The phenylalanine that ends the target chain is the most distinctive residue of this site: a large aromatic ring at the tip of a β strand, open to contact from a partner. The target is a TonB C-terminal domain-containing protein from an unclassified member of the Gemmatimonadota, and the binder is a minibinder of 66 residues. Every structure and every outcome described here was computed, not measured.

Target sequence: MRTVAAAALFAVTGCLFGRHRAAREGLPPPPCVGDTAVYTAADSSVSPPRPKLPIAPPQEFAASRMTVEGIVEPDGAVRQSRVVVSGGAAADSQLVAALRQTSFRPAVRHGCAVRFALPVTVSVF

Starting binder sequence: QSEIIIEENEEELPDDDNYILIRIEILLRKDLKKRTATLDIIYVFKNKKTGKEKKYVFTFNYKLKQ

Predicted starting complex, target first:
Amino acid sequence: MRTVAAAALFAVTGCLFGRHRAAREGLPPPPCVGDTAVYTAADSSVSPPRPKLPIAPPQEFAASRMTVEGIVEPDGAVRQSRVVVSGGAAADSQLVAALRQTSFRPAVRHGCAVRFALPVTVSVF
Amino acid sequence: QSEIIIEENEEELPDDDNYILIRIEILLRKDLKKRTATLDIIYVFKNKKTGKEKKYVFTFNYKLKQ
């Protein structure tokens, strides 16, 4: 069941998105060996992670706004995240799960991939 | 079941290493009277040299069912 209704179909849509994203893509960078630091937008030496697929929104919101910070790993996956502003337990779990299912081109520092802390905010009107 | 109508803006994400993805914003707007929803996924980049932000928006429209 595609409860986010639009999000599961994002894989199909992601292929379409891949076209407009992939036009700018080169070979994936190697990880920066030995660098375990988590970089942020404050770090001027870091090129940004790039989205590959849309992120499925949570279906159940107890609040009008939430934020989860995902750690984009050098391989582009998000395996760690932190709820910064809770949207309720169900929404939090759903967004965390959505981040674990998505992928990014990783952040790059000096030619190799690094870890990056990326905030994701969902607002419901 | 929701039907998904996919709309992509034609903007491309920046190809310049001076841009840093600093956050993703997802806006979900529902119109229960029309039984529709709009989902905007907004990628917010910051230019490292100027500090200015630029937003790239991907919009999905769909109908809400039962």

In the starting design, the binder's second strand ran alongside the target strand that ends in F125. Binder residues I24, I26 and L28 made backbone hydrogen bonds with target residues between P119 and F125, while the I24 side chain packed against I55, F104, L118 and V120. Around this core, binder residues L13, L21 and Y43 rested on target P51, I20 on A41 and P48, L39 on P57, and F60 on P54. The backbone of binder P14 also hydrogen-bonded to target R50. This design was the first baseline.

The first candidate carried F58Y, a phenylalanine-to-tyrosine mutation on the binder's fourth strand. F58 had no steady contact with the target. The candidate ranked lower than the baseline. Y58 did reach target P54, but the whole pose shifted, and the new contact does not explain the loss; the added polar hydroxyl may have been poorly accommodated.

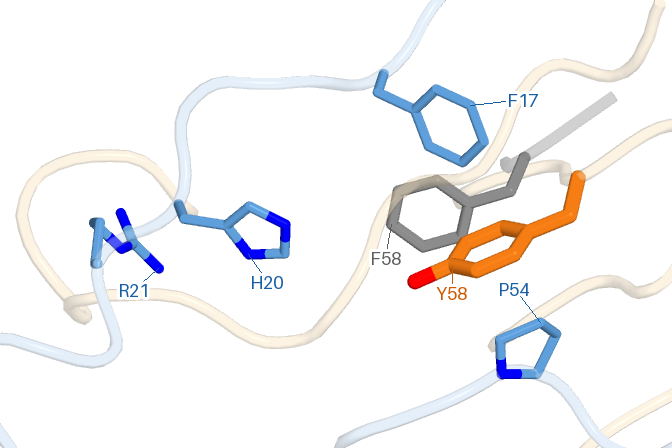
F58Y, with the old side chain in gray, the new one in orange and target residues F17, H20, R21 and P54 in blue. Throughout, dashed lines are the polar contacts of just the one model drawn; only those that persist from model to model count as bonds in the text.

At the same position, the next candidate had F58I, again replacing a ring that made no steady target contact. Predicted binding was far weaker than the baseline's, and the model no longer placed the binder with confidence, so no new contacts can be read. Isoleucine lacks an aromatic ring, which probably matters here.

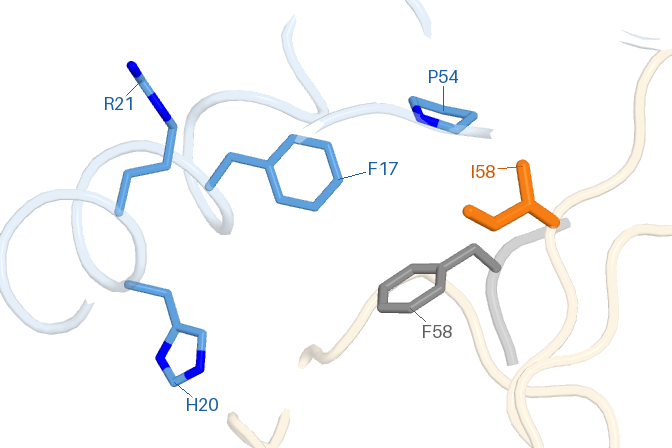
F58I, shown with target residues F17, H20, R21 and P54.

F60Y came next, two residues along the same strand, where F60 packed on target P54. The modelled interface deteriorated. Y60 still met P54, but the pose shifted: binder P14 lost its backbone hydrogen bond to R50, I20 left P48, and L21 exchanged P51 for P48, while I26 gained V120. The extra hydroxyl's polarity may have favored the shift.

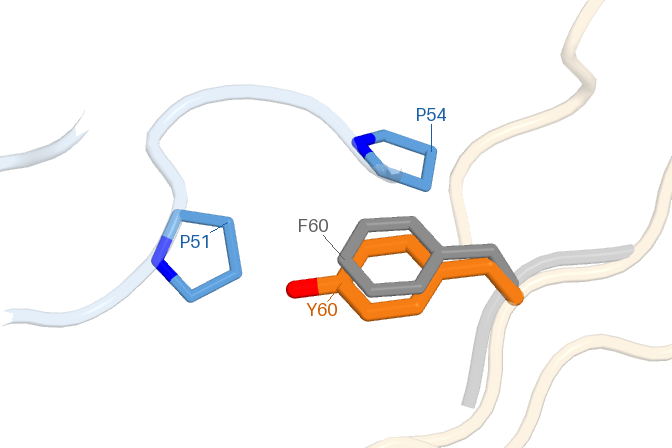
F60Y, with the old binder laid onto the new pose and target residues P51 and P54 drawn.

L27E changed a residue of the binder's second strand. L27 only grazed target S123 and F125. With glutamate there, the candidate ranked higher and became the new baseline. E27 packed on F125, although I20 lost its contact with A41. A charged side chain probably suits this lightly covered position better than a greasy leucine.

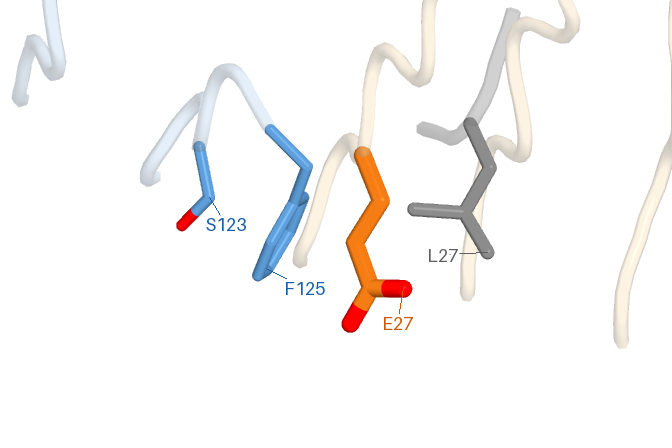
L27E, shown with target residues S123 and F125.

In the third strand, I41 made slight contact with target I55 and P57, and the next candidate carried I41T. This was predicted to be severely damaging. T41 made no steady contact, the pose shifted, and binder L13 and L21 both left P51 while I20 left P48; L21 picked up P48 and F60 picked up P54 instead. Threonine is smaller and more polar, so the likely cost was lost hydrophobic contact.

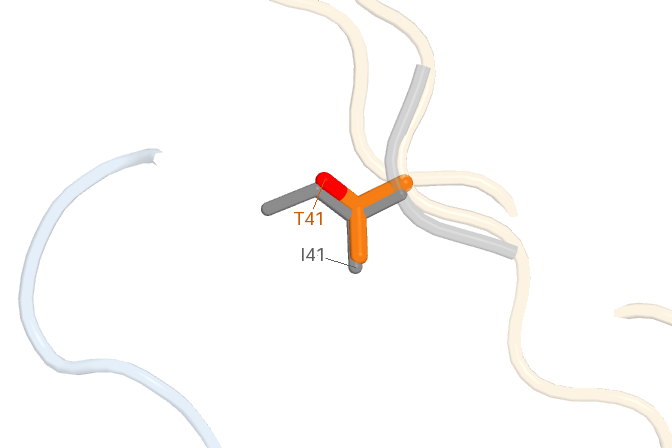
I41T, with the old binder laid onto the new pose; no target residue is close enough to be drawn.

L21V + I24V + E25D altered three residues of the second strand together. In the baseline, L21 packed on target P51, F104 and L118, I24 on I55, F104, L118 and V120, and E25 only brushed T121. Predicted affinity decreased sharply. V21 now touched P48 alone, and V24 kept L118, V120 and its backbone bonds but lost I55 and F104; D25 changed little. Smaller side chains probably left the hydrophobic surface less well filled, though the mutations cannot be separated.

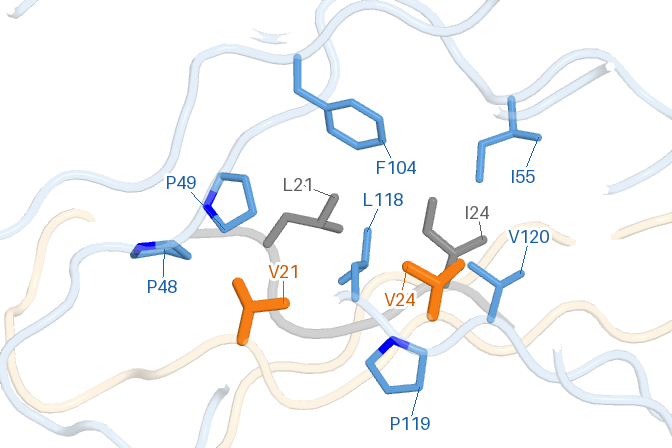
L21V and I24V, shown with target residues P48, P49, I55, F104, L118, P119 and V120.

The next candidate joined I20D + F58Y + F60Y. In the baseline, I20 packed on target P48, F58 had no steady contact, and F60 packed on P57. The combination was predicted to be advantageous, and it became the new baseline. D20 stayed on P48, Y60 stayed on P57, and Y58 reached P54. Elsewhere, binder D16 now packed on R50 and formed salt bridges with both R50 and R105. Those opposite-charge pairs may explain the gain, but credit cannot be divided among the three mutations.

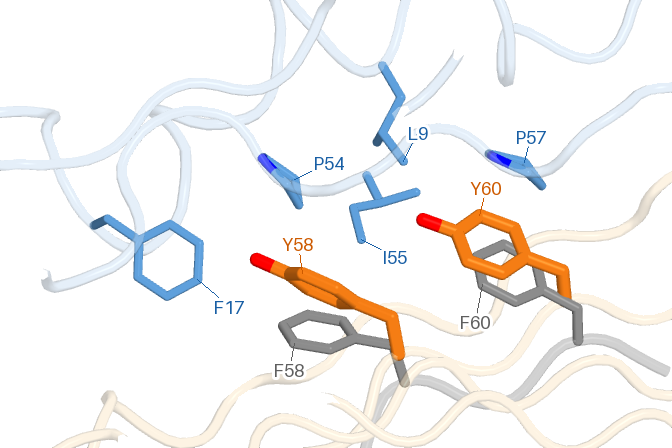
F58Y and F60Y, shown with target residues L9, F17, P54, I55 and P57.

E7T lay on the binder's first strand, where E7 made no steady contact. The candidate ranked level with the baseline. T7 touched nothing either, which fits a position away from the interface.

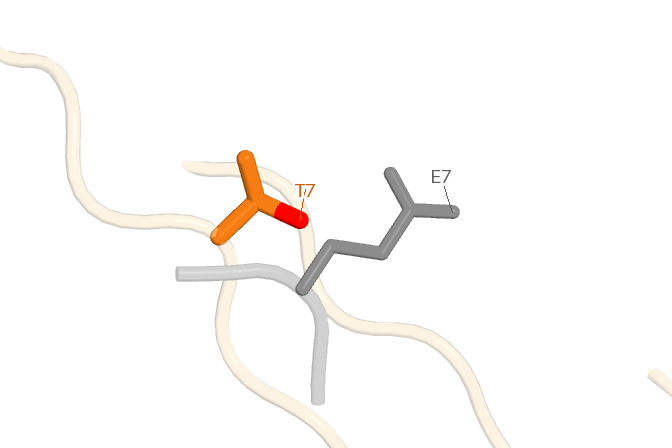
E7T; no target residue is close enough to be drawn.

K49E reversed the charge of a binder loop residue that did not steadily touch the target. Predicted binding was weaker. E49 made no contact itself, yet D16 lost its packing on R50 and both salt bridges, keeping only a backbone hydrogen bond to R50. D15 bridged to R105 and K30 packed on F61. The lost charge pairs probably mattered; how position 49 caused this is not clear from the contacts.

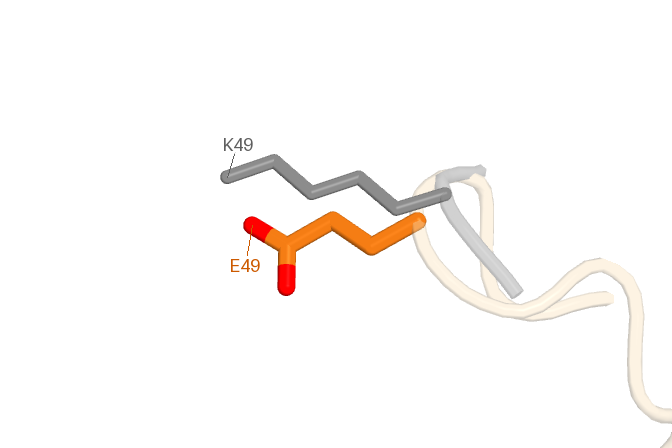
K49E; no target residue is close enough to be drawn.

N9P + D15E + R29K touched two loops and the second strand. N9 had no steady contact, D15 brushed target R50, and R29 packed on F125. The candidate ranked far lower than the baseline. P9 remained free of the target, E15 brushed R50 and R105, and K29 still packed on F125. D16, however, lost its packing and its salt bridges, gaining only a backbone hydrogen bond to R50. Weakened charge pairing is the likeliest cost, but the three mutations cannot be told apart here.

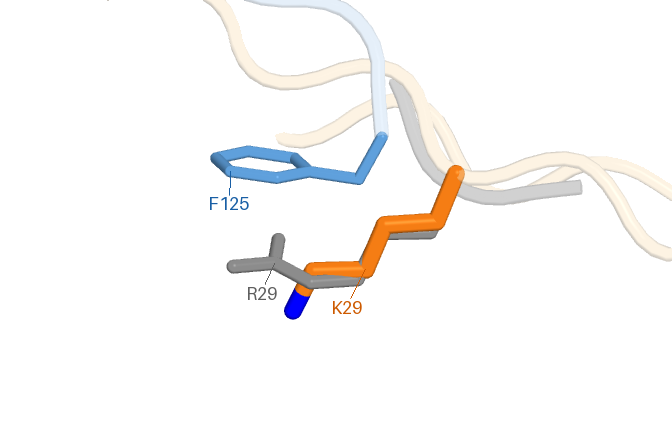
R29K, shown with target residue F125.

With E11I + D16Y + I22W, the baseline residues were E11, with no steady contact; D16, which packed on target R50 and bridged to R50 and R105; and I22, which packed on A41. The modelled interface deteriorated. Y16 kept only packing on R50, W22 stayed on A41, and I11 touched nothing. The pose shifted, the backbone hydrogen bonds of P14 and Y19 to R50 disappeared, and L21 left F104, while A37 and Y62 gained F61. Tyrosine carries no negative charge to pair with the arginines, a probable part of the loss.

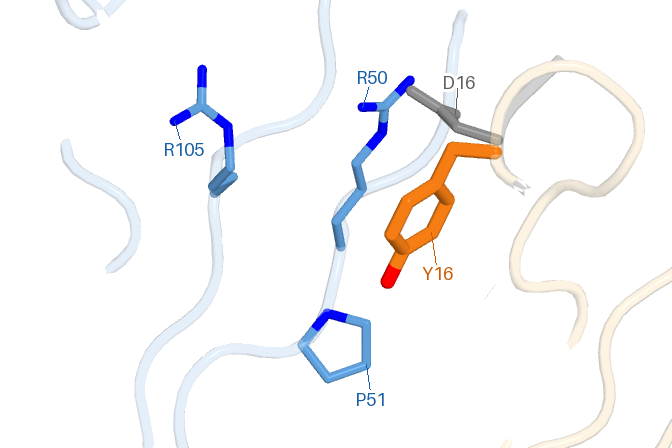
D16Y, shown with target residues R50, P51 and R105.

D15E stood alone in the next candidate, lengthening the acid that brushed target R50. It ranked lower. E15 brushed R50 as before, but neighboring D16 lost its packing on R50 and its bridges to R50 and R105, retaining a backbone hydrogen bond to R50. Since the charge was unchanged, the longer side chain probably disturbed D16.

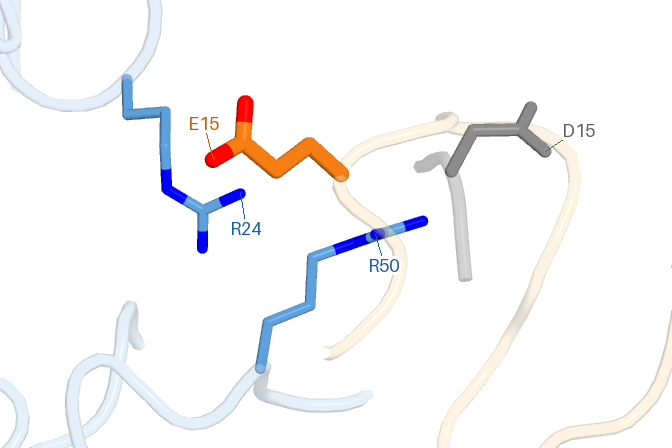
D15E, with the old binder laid onto the new pose and target residues R24 and R50 drawn.

E11D shortened an acid in the same loop region, where E11 had no steady target contact. The mutation was predicted to be tolerated, with no real change in rank. D11 also stayed clear of the target, and its charge was the same.

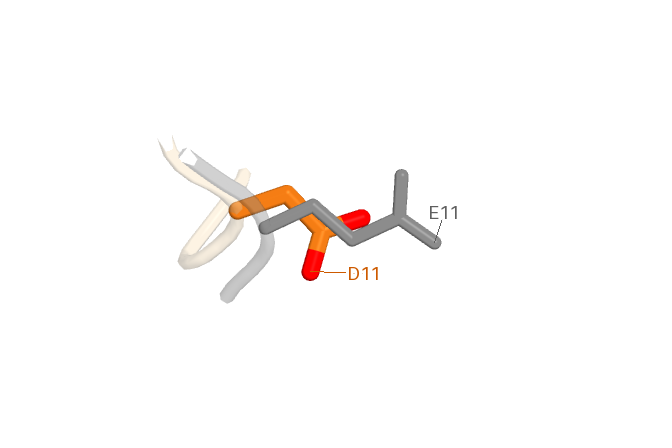
E11D; no target residue is close enough to be drawn.

E27D did likewise on the second strand, where E27 packed on target F125. Predicted affinity held about steady. D27 still packed on F125, so either acid appears to serve there.

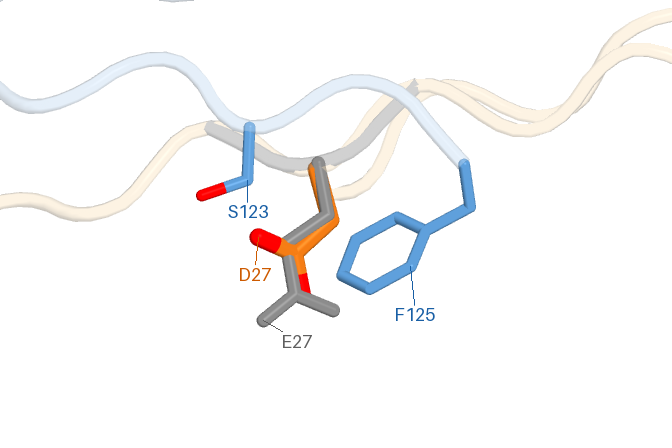
E27D, shown with target residues S123 and F125.

D16P + I24V + Y56F combined a loop mutation with two strand mutations. D16 held target R50 and R105 through salt bridges, I24 packed on I55, L118 and V120, and Y56 had no steady contact. The candidate ranked lower than the baseline. P16 kept packing on R50 but could form no salt bridge. V24 kept V120 and its backbone bond with T121, losing I55, L118 and the bond with P119; F56 touched nothing. Lost charge and lost bulk are both plausible causes, and they cannot be weighed separately.

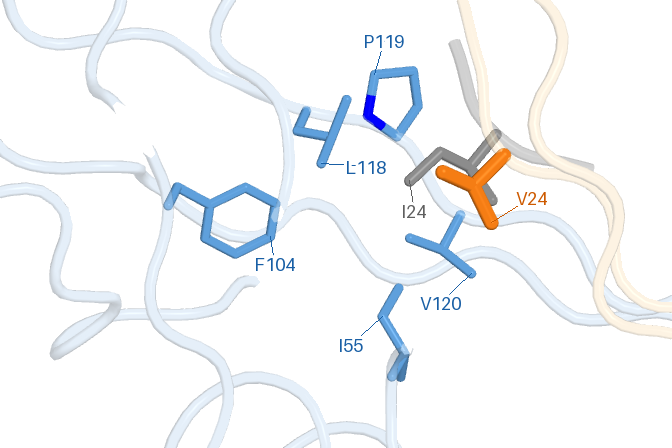
I24V, shown with target residues I55, F104, L118, P119 and V120.

L21Y + I26W + E27K changed three second-strand residues: L21 on target P51, F104 and L118; I26 on V120 and V122; and E27 on F125. Predicted binding was far weaker. Y21 moved to P49, R50 and P51, W26 spread onto I55, P58 and L95 as well, and K27 stayed on F125. The pose shifted and D16 lost its salt bridges. The larger aromatic side chains probably fitted poorly despite the added contacts, but no single mutation can be blamed.

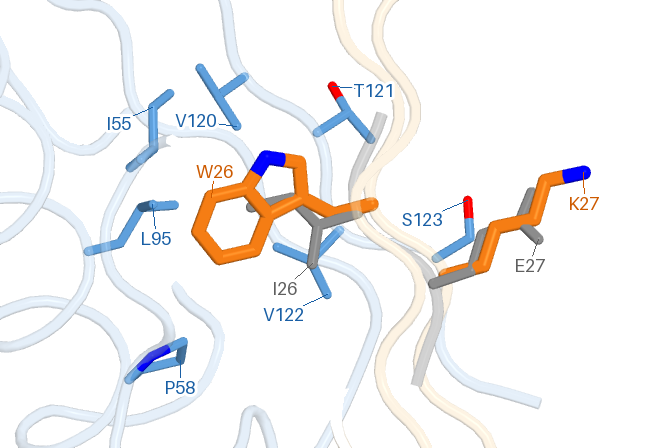
I26W and E27K, shown with target residues I55, P58, L95, V120, T121, V122 and S123.

In L13Y + I24L + Y62V, L13 had packed on target P51, I24 on I55, L118 and V120, and the Y62 side chain had hydrogen-bonded to the backbone of P58. The combination was predicted to be highly damaging. Y13 moved to F17 and R50, L24 kept all of I24's contacts, and V62 made none. L21 also left F104, and F45 exchanged P51 for R50. Valine's side chain cannot hydrogen-bond, which may account for part of the drop.

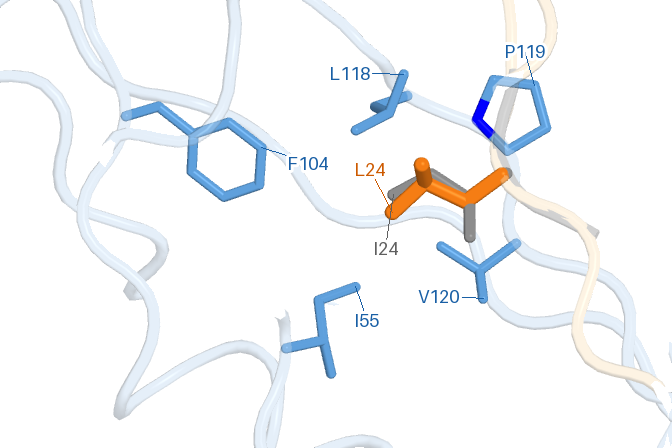
I24L, shown with target residues I55, F104, L118, P119 and V120.

F45H replaced a third-strand phenylalanine that packed on target P51. The candidate ranked lower, and the baseline stood. H45 made no steady contact, the pose shifted, and D16 lost its packing and both salt bridges; D15 bridged to R50 instead, while K30 and A37 reached F61. Histidine is more polar than phenylalanine and probably a poorer match for proline.

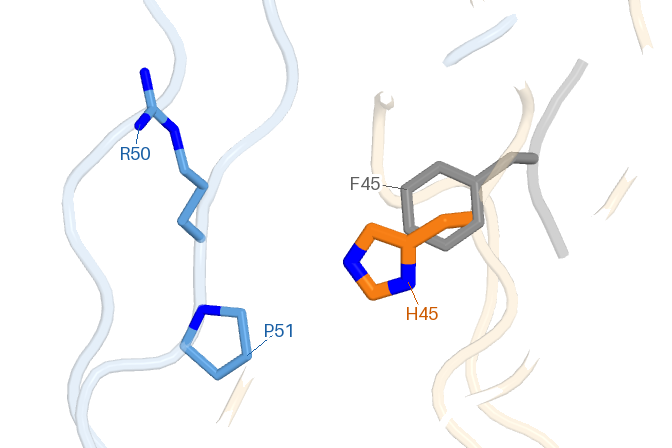
F45H, shown with target residues R50 and P51.

The best design overall was therefore the one carrying L27E + I20D + F58Y + F60Y, which ranked far higher than the starting design.

Final binder sequence: QSEIIIEENEEELPDDDNYDLIRIEIELRKDLKKRTATLDIIYVFKNKKTGKEKKYVYTYNYKLKQ

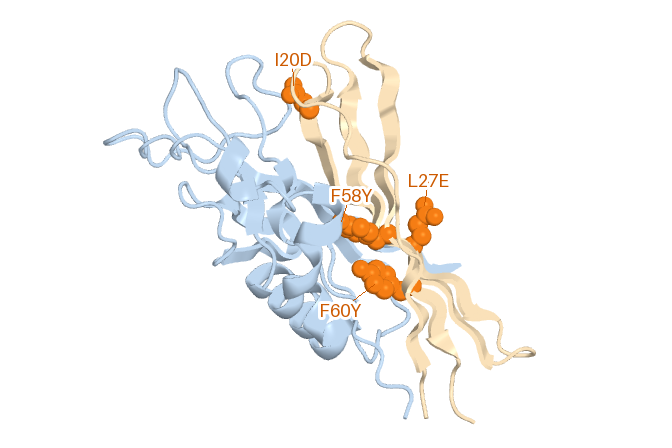
The whole final complex, with the target in pale blue, the binder in pale orange, and the side chains that differ from the start as orange spheres.

What this target wants, as far as the predictions go, is a binder strand paired with its strand from P119 to F125, with hydrophobic side chains beneath it and acids facing its arginines. At binder positions 21 and 24, the predictions favored leucine and isoleucine, which cover I55, P51, F104, L118 and V120. Every replacement there came in a losing combination, so the preference is likely but not isolated. Position 41 gave a clearer signal: isoleucine was favored strongly over threonine. Phenylalanine at 45, facing P51, was favored over histidine.

Aspartate at 16 paired with R50 and R105 in the best design, and candidates that lost those bridges all ranked lower, though other things changed too. Aspartate at 15 was favored over glutamate, and lysine at 49 over glutamate, even without steady contact of its own. At 27, beside F125, either acid was favored over leucine; lysine appeared only within a losing trio.

Near the prolines P54, P57 and P58, aromatic residues were favored at 58 and 60. Isoleucine at 58 was strongly disfavored. Tyrosine ranked lower at either position alone in the starting design, yet both tyrosines belong to the best design, so their value seems to depend on context. Tyrosine at 62, bonded to the backbone of P58, also looks worth keeping, with less certainty. Positions 7 and 11 accepted the single changes tried. The predictions advise against trimming the hydrophobic core, placing polar groups against P51, or disturbing the acidic loop that faces R50 and R105.